The target is a Dabb family protein from a Chloroflexia bacterium: MVIHTVFFRYRSTATPDQIDEVQSAIAGLVERVPGVGRFQAGGNVSPEAGSHGHGYDWGFVMTFPDLAARDAYIAHPDYSAAAALVEPVVEAAMVFDIGA

The starting binder is an antibody Fv, numbered sequentially along each chain: VH: DVQLQESGPSLVKPSQTLSLTCSVTGDDVGKWNWSWIRKFPGNRLEYMGYVYVDEFTDYNPSLKSRISITRDTSKNQYYLDLNSVTTEDTATYYCANYGFSYWGQGTLVTVSA VL: DIVLTQSPATLSVTPGNSVSLSCRASQSVESNLHWYQQKSHESPRLLIKYANKLESGIPSRFSGSGSGTDFTLSINSVETEDFGMYFCQQSGGLPTTFGGGTKLEIK

Co-folded model of the target and the binder:
Amino acid sequence: MVIHTVFFRYRSTATPDQIDEVQSAIAGLVERVPGVGRFQAGGNVSPEAGSHGHGYDWGFVMTFPDLAARDAYIAHPDYSAAAALVEPVVEAAMVFDIGA
Amino acid sequence: DVQLQESGPSLVKPSQTLSLTCSVTGDDVGKWNWSWIRKFPGNRLEYMGYVYVDEFTDYNPSLKSRISITRDTSKNQYYLDLNSVTTEDTATYYCANYGFSYWGQGTLVTVSA
Amino acid sequence: DIVLTQSPATLSVTPGNSVSLSCRASQSVESNLHWYQQKSHESPRLLIKYANKLESGIPSRFSGSGSGTDFTLSINSVETEDFGMYFCQQSGGLPTTFGGGTKLEIK
Repeated sequence: MVIHTVFFRYRSTATPDQIDEVQSAIAGLVERVPGVGRFQAGGNVSPEAGSHGHGYDWGFVMTFPDLAARDAYIAHPDYSAAAALVEPVVEAAMVFDIGA
Repeated sequence: DVQLQESGPSLVKPSQTLSLTCSVTGDDVGKWNWSWIRKFPGNRLEYMGYVYVDEFTDYNPSLKSRISITRDTSKNQYYLDLNSVTTEDTATYYCANYGFSYWGQGTLVTVSA
Repeated sequence: DIVLTQSPATLSVTPGNSVSLSCRASQSVESNLHWYQQKSHESPRLLIKYANKLESGIPSRFSGSGSGTDFTLSINSVETEDFGMYFCQQSGGLPTTFGGGTKLEIK
């Protein structure tokens, strides 16, 4: 199993509507791309977010049965379409994949 | 297009296990996440649980001690088992995909002595 | 559990008039609110995803709005085929929950 963890820091110019579109597009990949398992997303609720959050605003977790499924997801056209919505809205992304 | 069809008994006695099958056509059951949902008399809908592509399951806490959702990729089917049923479990049972954009036709299951 | 409260429970309308159906969540679900129609003897039909995204094949007279805790489904110029039950559903928290429904009926 692969646990795909991604954090976004939004651009200061990002509007609430753009942020909503990005978040909805990411959530929608679970039902549009085969092989994506569990999904959970949200803002940073840690009390330490100010000192240890490094400015990241929002994150999500997806699970995959293996690395091949995770790689197929990245290569999928619907992933590319979502990434195009992300690019003008997100200043920085952190990706951290955990083997389990 | 993906199609889902429920099958199983329409009448189950109290204390028995309710077992239903969802047959999937048009795609591979092993590639997607699937759910069971039921509708009680009086139009109340209840999410029952999911089975994921990695075979992890997530169940409504109200059912966790009684529910099991499994799949068989060789038959392109997934299943619901609900143990120790009572008359309160009388409902129309639906299979659906994760996003609830595809639904089966539904099957009425009556729990009665 | 996140409770979704739909109002009114029943809404009577003459075809051609417009209606709005309310769904309120007990806590914020952001935009993770979806709308379904169910006619007698049919399965639920997805209308709107993520508060305001019209599902493919759904007539444009349907629209959704809201975020956080307050959501609205609007039907412009109701047609006779629109009568039935309408449900909201949230995917913002586990377990996923449904509202109690609004029955749209002919006046």

The site spans a target helix from Asp20 to Arg32, the following loop and a strand beginning at Gly37. The heavy chain mainly covers the loop and strand, including target Arg38, while the light chain lies against the helix.

All structures and binding outcomes here are computed predictions, with no measured affinity behind them. Each round edits the reference, meaning the best design so far, and is compared with it.

What does heavy-chain Val53Ser do, given that the valine rests against target Gly35 and Pro65? By the score, the variant is far inferior. It cannot be placed reliably on the target, perhaps because a small polar serine poorly replaces a nonpolar surface beside proline.

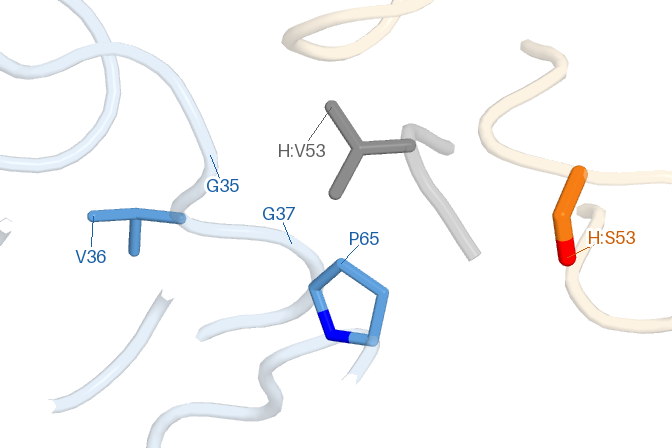
Heavy-chain Val53Ser overlaid on the earlier pose near target Gly35 and Pro65, with the old side chain gray, the new one orange and target residues blue. Here and below, any dashes link polar atoms that lie close in one sampled model; a bond that most other predictions lack is treated as absent in the text.

Heavy-chain Tyr98 lies against target Val30, so how does Tyr98Ala fare? It is inferior to the reference. No dependable binding arrangement emerges, and alanine is probably too short to cover the hydrophobic valine.

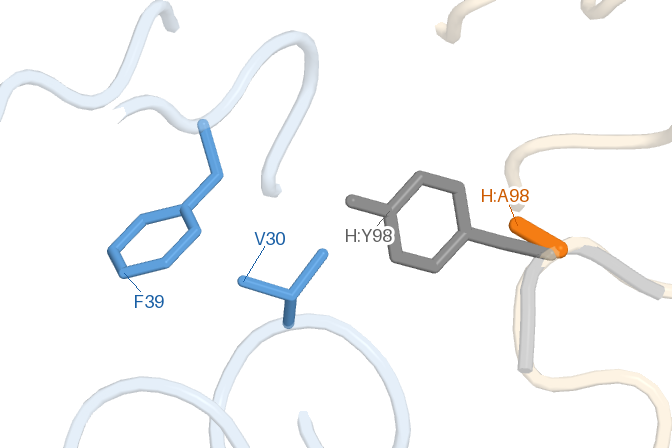
Heavy-chain Tyr98Ala beside target Val30 and Phe39.

What comes of pairing heavy-chain Thr57Val, at a position with no lasting target contact, with light-chain Tyr50Phe, where tyrosine meets target Ser24 and Ala27? The pair is superior by the score, and both edits enter the reference. Phenylalanine keeps those contacts and adds target Gly28, while the valine remains unengaged. A ring without a hydroxyl may sit better on these small helix residues, but neither edit is tested alone.

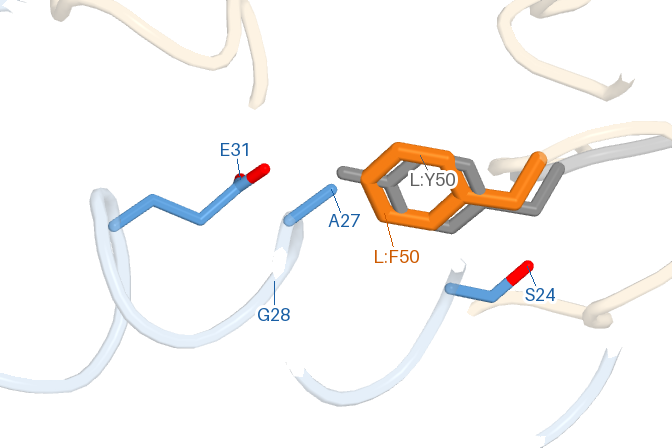
Light-chain Tyr50Phe with target Ser24, Ala27, Gly28 and Glu31.

Heavy-chain Val53 contacts target Gly35 and Pro65, and light-chain Leu94 grazes target Gln40; what if they change together, as Val53Thr and Leu94Ile? The result is greatly inferior, with no trustworthy model of the complex. Threonine has valine's shape but swaps a methyl for a hydroxyl, so polarity is again a suspect, though the light-chain edit may contribute.

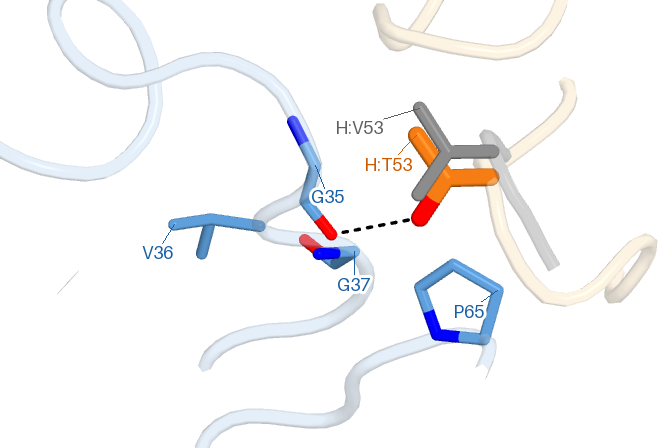
Heavy-chain Val53Thr near target Gly35 and Pro65.

How do heavy-chain Asn33Met and light-chain Asn52Arg fare, when the first asparagine hydrogen-bonds to the backbone of target Val36 and Gly37 and the second just reaches target Asp20? Together they are inferior by a wide margin. The binder's placement becomes uncertain. Methionine cannot replace the amide's hydrogen bonds, a plausible cause that cannot be separated from the arginine's effect.

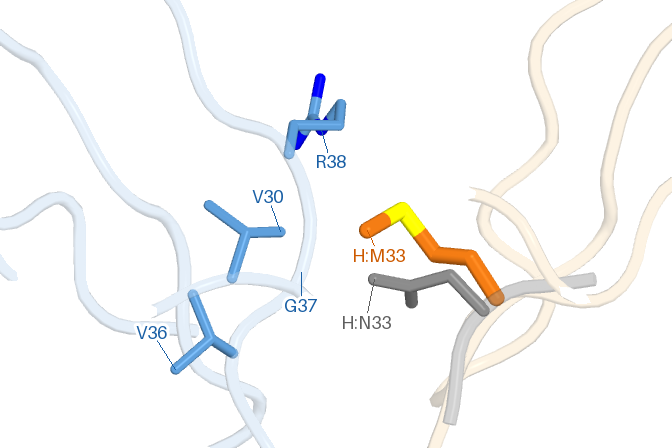
Heavy-chain Asn33Met overlaid on the earlier pose beside target Val36 and Gly37.

What about heavy-chain Val53Ile, again at the contact with target Gly35 and Pro65? The score is about level, so valine stays. Isoleucine holds both contacts and adds target Val36, suggesting that this spot accepts a slightly larger nonpolar group without rewarding it.

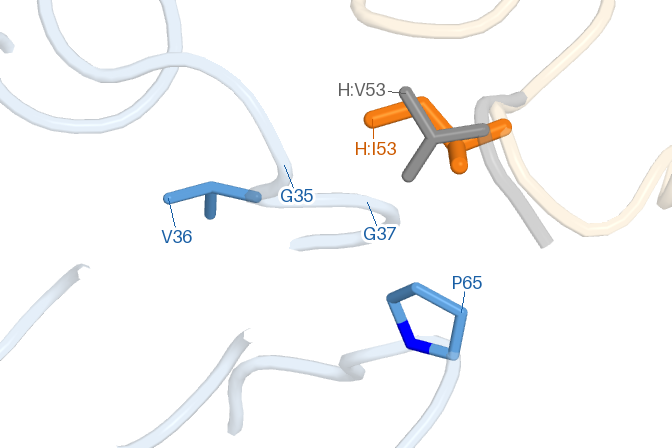
Heavy-chain Val53Ile with target Gly35, Val36 and Pro65.

Light-chain Phe50 covers target Ser24, Ala27 and Gly28; what follows from Phe50Leu? This design is inferior. Leucine only brushes Ser24, and light-chain Ser31 loses its hydrogen bond to target Asp20. A broad, flat ring seems to suit this helix face better than a branched chain.

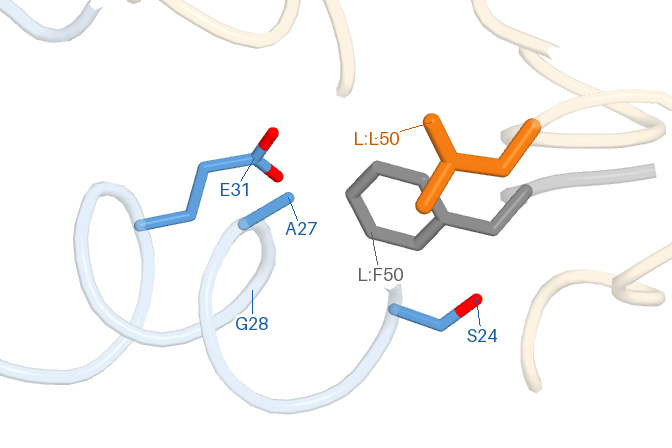
Light-chain Phe50Leu beside target Ser24, Ala27 and Gly28.

What happens with heavy-chain Tyr52Met, where the ring lies on target Gly37 and Arg38? The score marks it as far inferior. With no reliable complex to inspect, one inference is that flexible methionine lacks the rigid face needed against glycine and arginine.

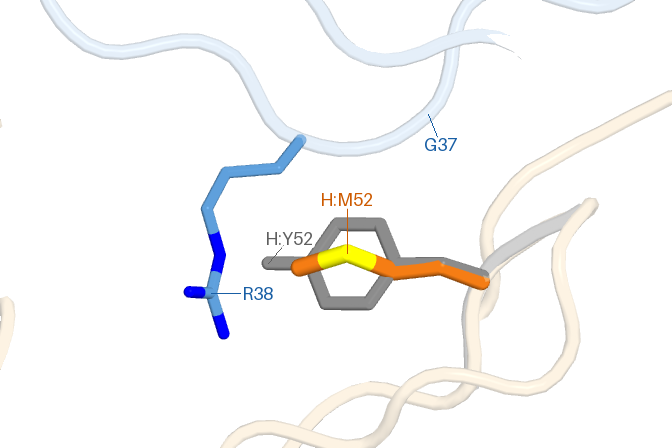
Heavy-chain Tyr52Met with target Gly37 and Arg38.

How does heavy-chain Tyr98Trp compare with the tyrosine that contacts target Val30? It is much inferior and yields no settled placement. The double ring may be too bulky. Since alanine also loses ground here, the position appears to need something near tyrosine's size and shape.

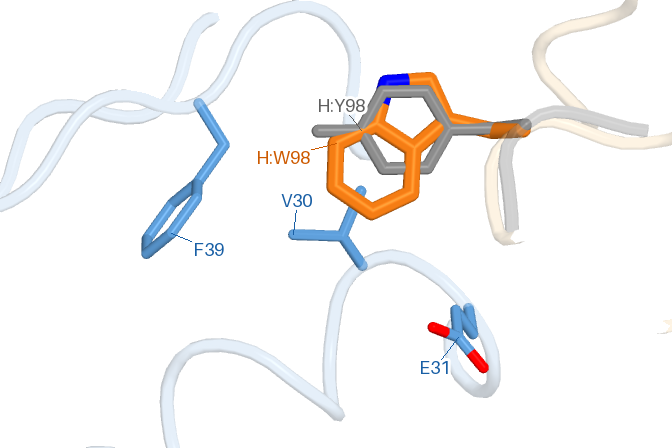
Heavy-chain Tyr98Trp near target Val30, Glu31 and Phe39.

Light-chain Glu30 lightly touches target Gln23 and Trp58, so what does Glu30Tyr bring? Superior by the score, it becomes the reference. The tyrosine merely skims target Gly43, so the contacts do not explain the gain.

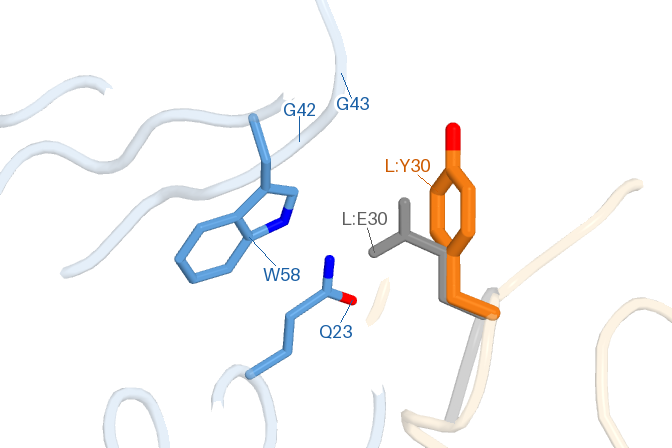
Light-chain Glu30Tyr with target Gln23, Gly42, Gly43 and Trp58.

What if heavy-chain Phe56Trp, at a contact with target Arg38, accompanies light-chain Phe50Tyr, over target Ser24, Ala27 and Gly28? The combination is inferior. Tryptophan still meets Arg38, while tyrosine keeps Gly28 and trades the other contacts for a hydrogen bond to target Glu31. The hydroxyl may draw the ring away from its seat, although either edit could be responsible.

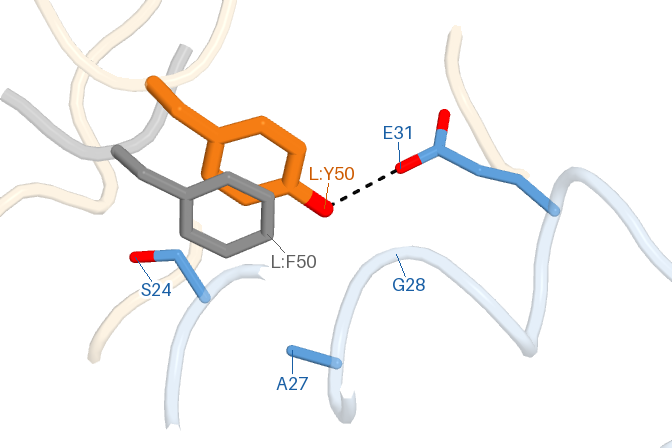
Light-chain Phe50Tyr beside target Ser24, Ala27, Gly28 and Glu31.

Heavy-chain Gly99 grazes target Glu31, close to where light-chain Phe50 covers the helix; how do Gly99Pro and Phe50Ser fare together? They are far inferior, leaving the binding arrangement unresolved. Proline restricts the backbone and serine removes the ring, and either could disturb the fit.

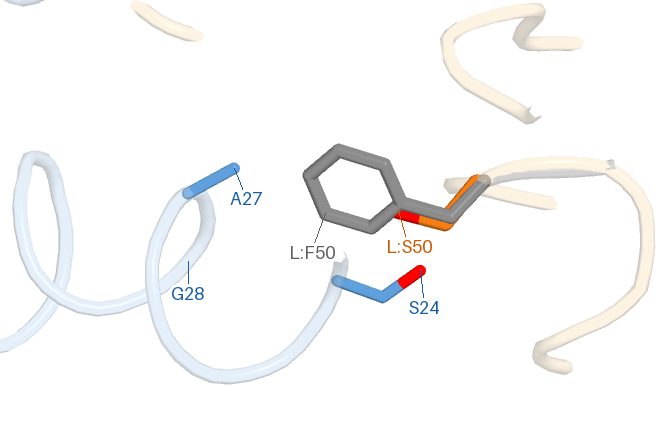
Light-chain Phe50Ser overlaid on the earlier pose near target Ser24, Ala27 and Gly28.

Light-chain Asn32 has no consistent target contact, so what does Asn32Phe do? It is far superior by the score and joins the reference. The ring settles against target Gln23 and Ala27, probably filling unused space.

Elsewhere, light-chain Tyr30 now meets target Gly42 and hydrogen-bonds to the Gly43 backbone, and heavy-chain Asp58 forms a salt bridge with target Arg38. Heavy-chain Lys31 loses its packing against target Pro34, and light-chain Ser31 its hydrogen bond to target Asp20. The benefit may therefore include a wider reseating of the interface.

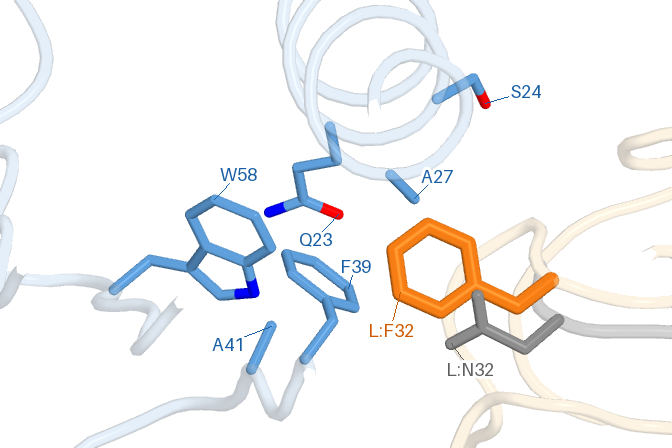
Light-chain Asn32Phe among target Gln23, Ala27, Phe39 and Trp58.

What is the effect of light-chain Lys49His, where a framework lysine forms a salt bridge with target Glu31? The two designs are roughly tied, and lysine is kept. Histidine hydrogen-bonds to Glu31, and light-chain Ser31 regains its bond to target Asp20, which together may offset the lost charge pair.

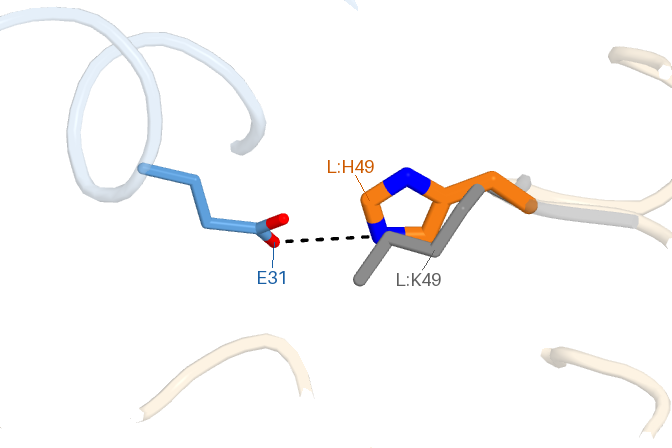
Light-chain Lys49His with target Glu31.

Heavy-chain Asp58 pairs with the charge of target Arg38; what follows from Asp58Thr? By the score, it is inferior. Threonine makes no lasting target contact, and heavy-chain Asp54 takes up a salt bridge with Arg38, apparently without making up the loss.

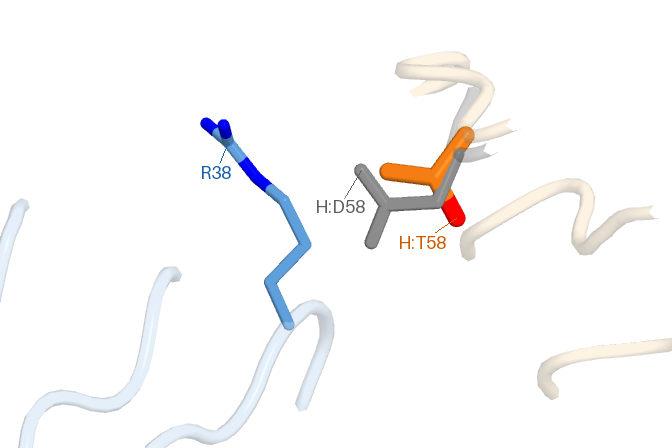
Heavy-chain Asp58Thr beside target Arg38.

How does light-chain Lys49Tyr fare at the salt bridge with target Glu31? It proves greatly inferior, and no credible placement is found. Since histidine is tolerated, losing the salt bridge is unlikely to be the whole cause. The larger ring may crowd the site or misplace its hydroxyl.

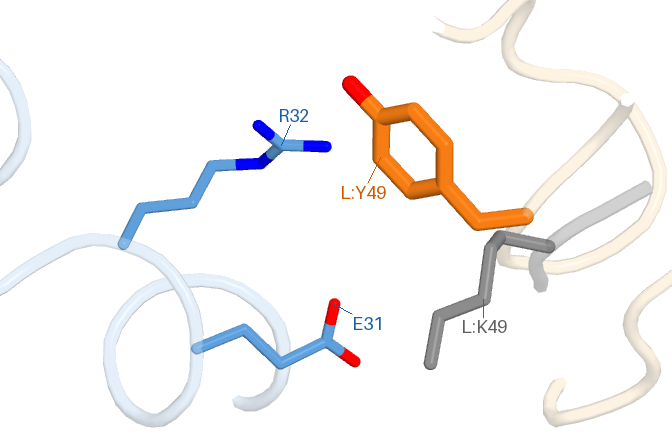
Light-chain Lys49Tyr near target Glu31 and Arg32.

What does heavy-chain Val53Ser do in the current reference, where valine still meets target Gly35 and Pro65? Once more it is far inferior. Serine only skims target Gly35, Val36 and Gly37. Heavy-chain Asp58 loses its salt bridge to target Arg38, although light-chain Ser31 recovers its bond to target Asp20. Nonpolar packing here may help hold neighboring contacts in place.

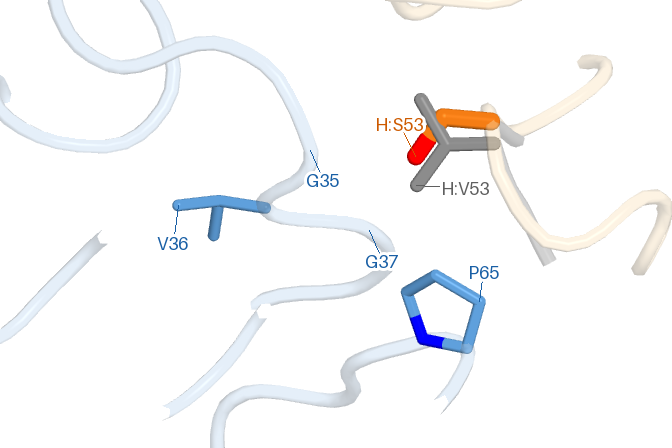
Heavy-chain Val53Ser with target Gly35, Val36, Gly37 and Pro65.

Heavy-chain Gly99 sits just within reach of target Glu31, so what comes of Gly99Asp? The variant is inferior by a large margin, with no dependable model of binding. Aspartate may repel the glutamate, or the loop may need glycine's small size and flexibility.

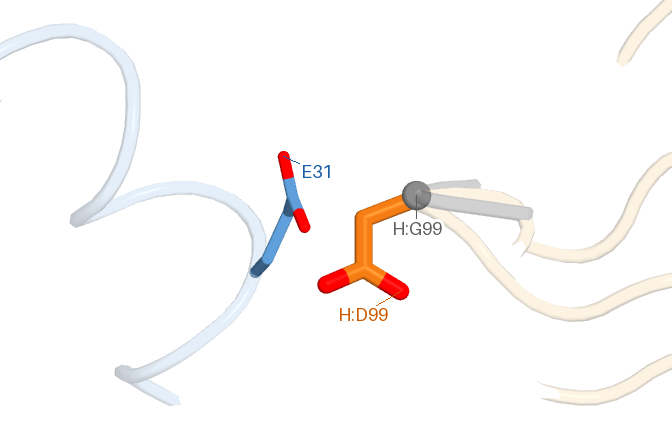
Heavy-chain Gly99Asp overlaid on the earlier pose beside target Glu31.

The best design overall carries heavy-chain Thr57Val and light-chain Glu30Tyr, Asn32Phe and Tyr50Phe. It is far superior to the start by the score, and its interface is predicted with confidence.

Its sequence is: VH: DVQLQESGPSLVKPSQTLSLTCSVTGDDVGKWNWSWIRKFPGNRLEYMGYVYVDEFVDYNPSLKSRISITRDTSKNQYYLDLNSVTTEDTATYYCANYGFSYWGQGTLVTVSA VL: DIVLTQSPATLSVTPGNSVSLSCRASQSVYSFLHWYQQKSHESPRLLIKFANKLESGIPSRFSGSGSGTDFTLSINSVETEDFGMYFCQQSGGLPTTFGGGTKLEIK

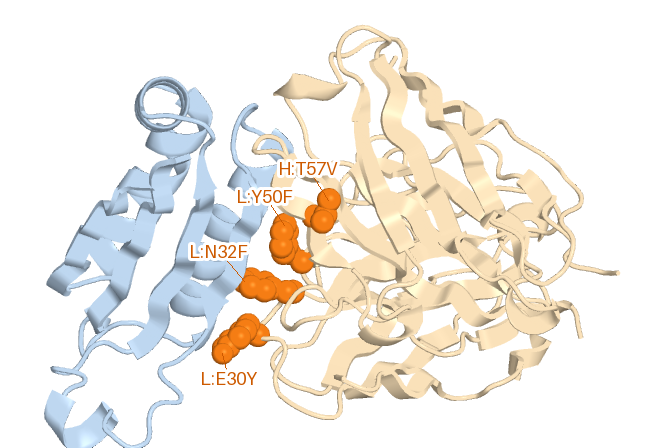
The whole final complex, with the target pale blue, the binder pale orange and side chains that differ from the start as orange spheres.

Along the target helix, the predictions favor flat, nonpolar rings: light-chain Phe32 against Gln23 and Ala27, the clearest single gain, and light-chain Phe50 over Ser24, Ala27 and Gly28. They also favor light-chain Tyr30 near target Gly42 and Gly43, and lysine or histidine at light-chain 49 to partner target Glu31.

On the heavy chain, they favor valine or isoleucine at 53 against target Gly35 and Pro65, Tyr52 and Asp58 around target Arg38, and Tyr98 on target Val30. Heavy-chain Asn33, with its bonds to the target backbone, and Phe56 also look worth keeping, though each is changed only in a paired edit.

The modelled results argue against polar residues at heavy-chain 53, methionine at heavy-chain 52, much smaller or larger side chains at heavy-chain 98, an acid in place of heavy-chain Gly99, tyrosine at light-chain 49 and loss of the ring at light-chain 50.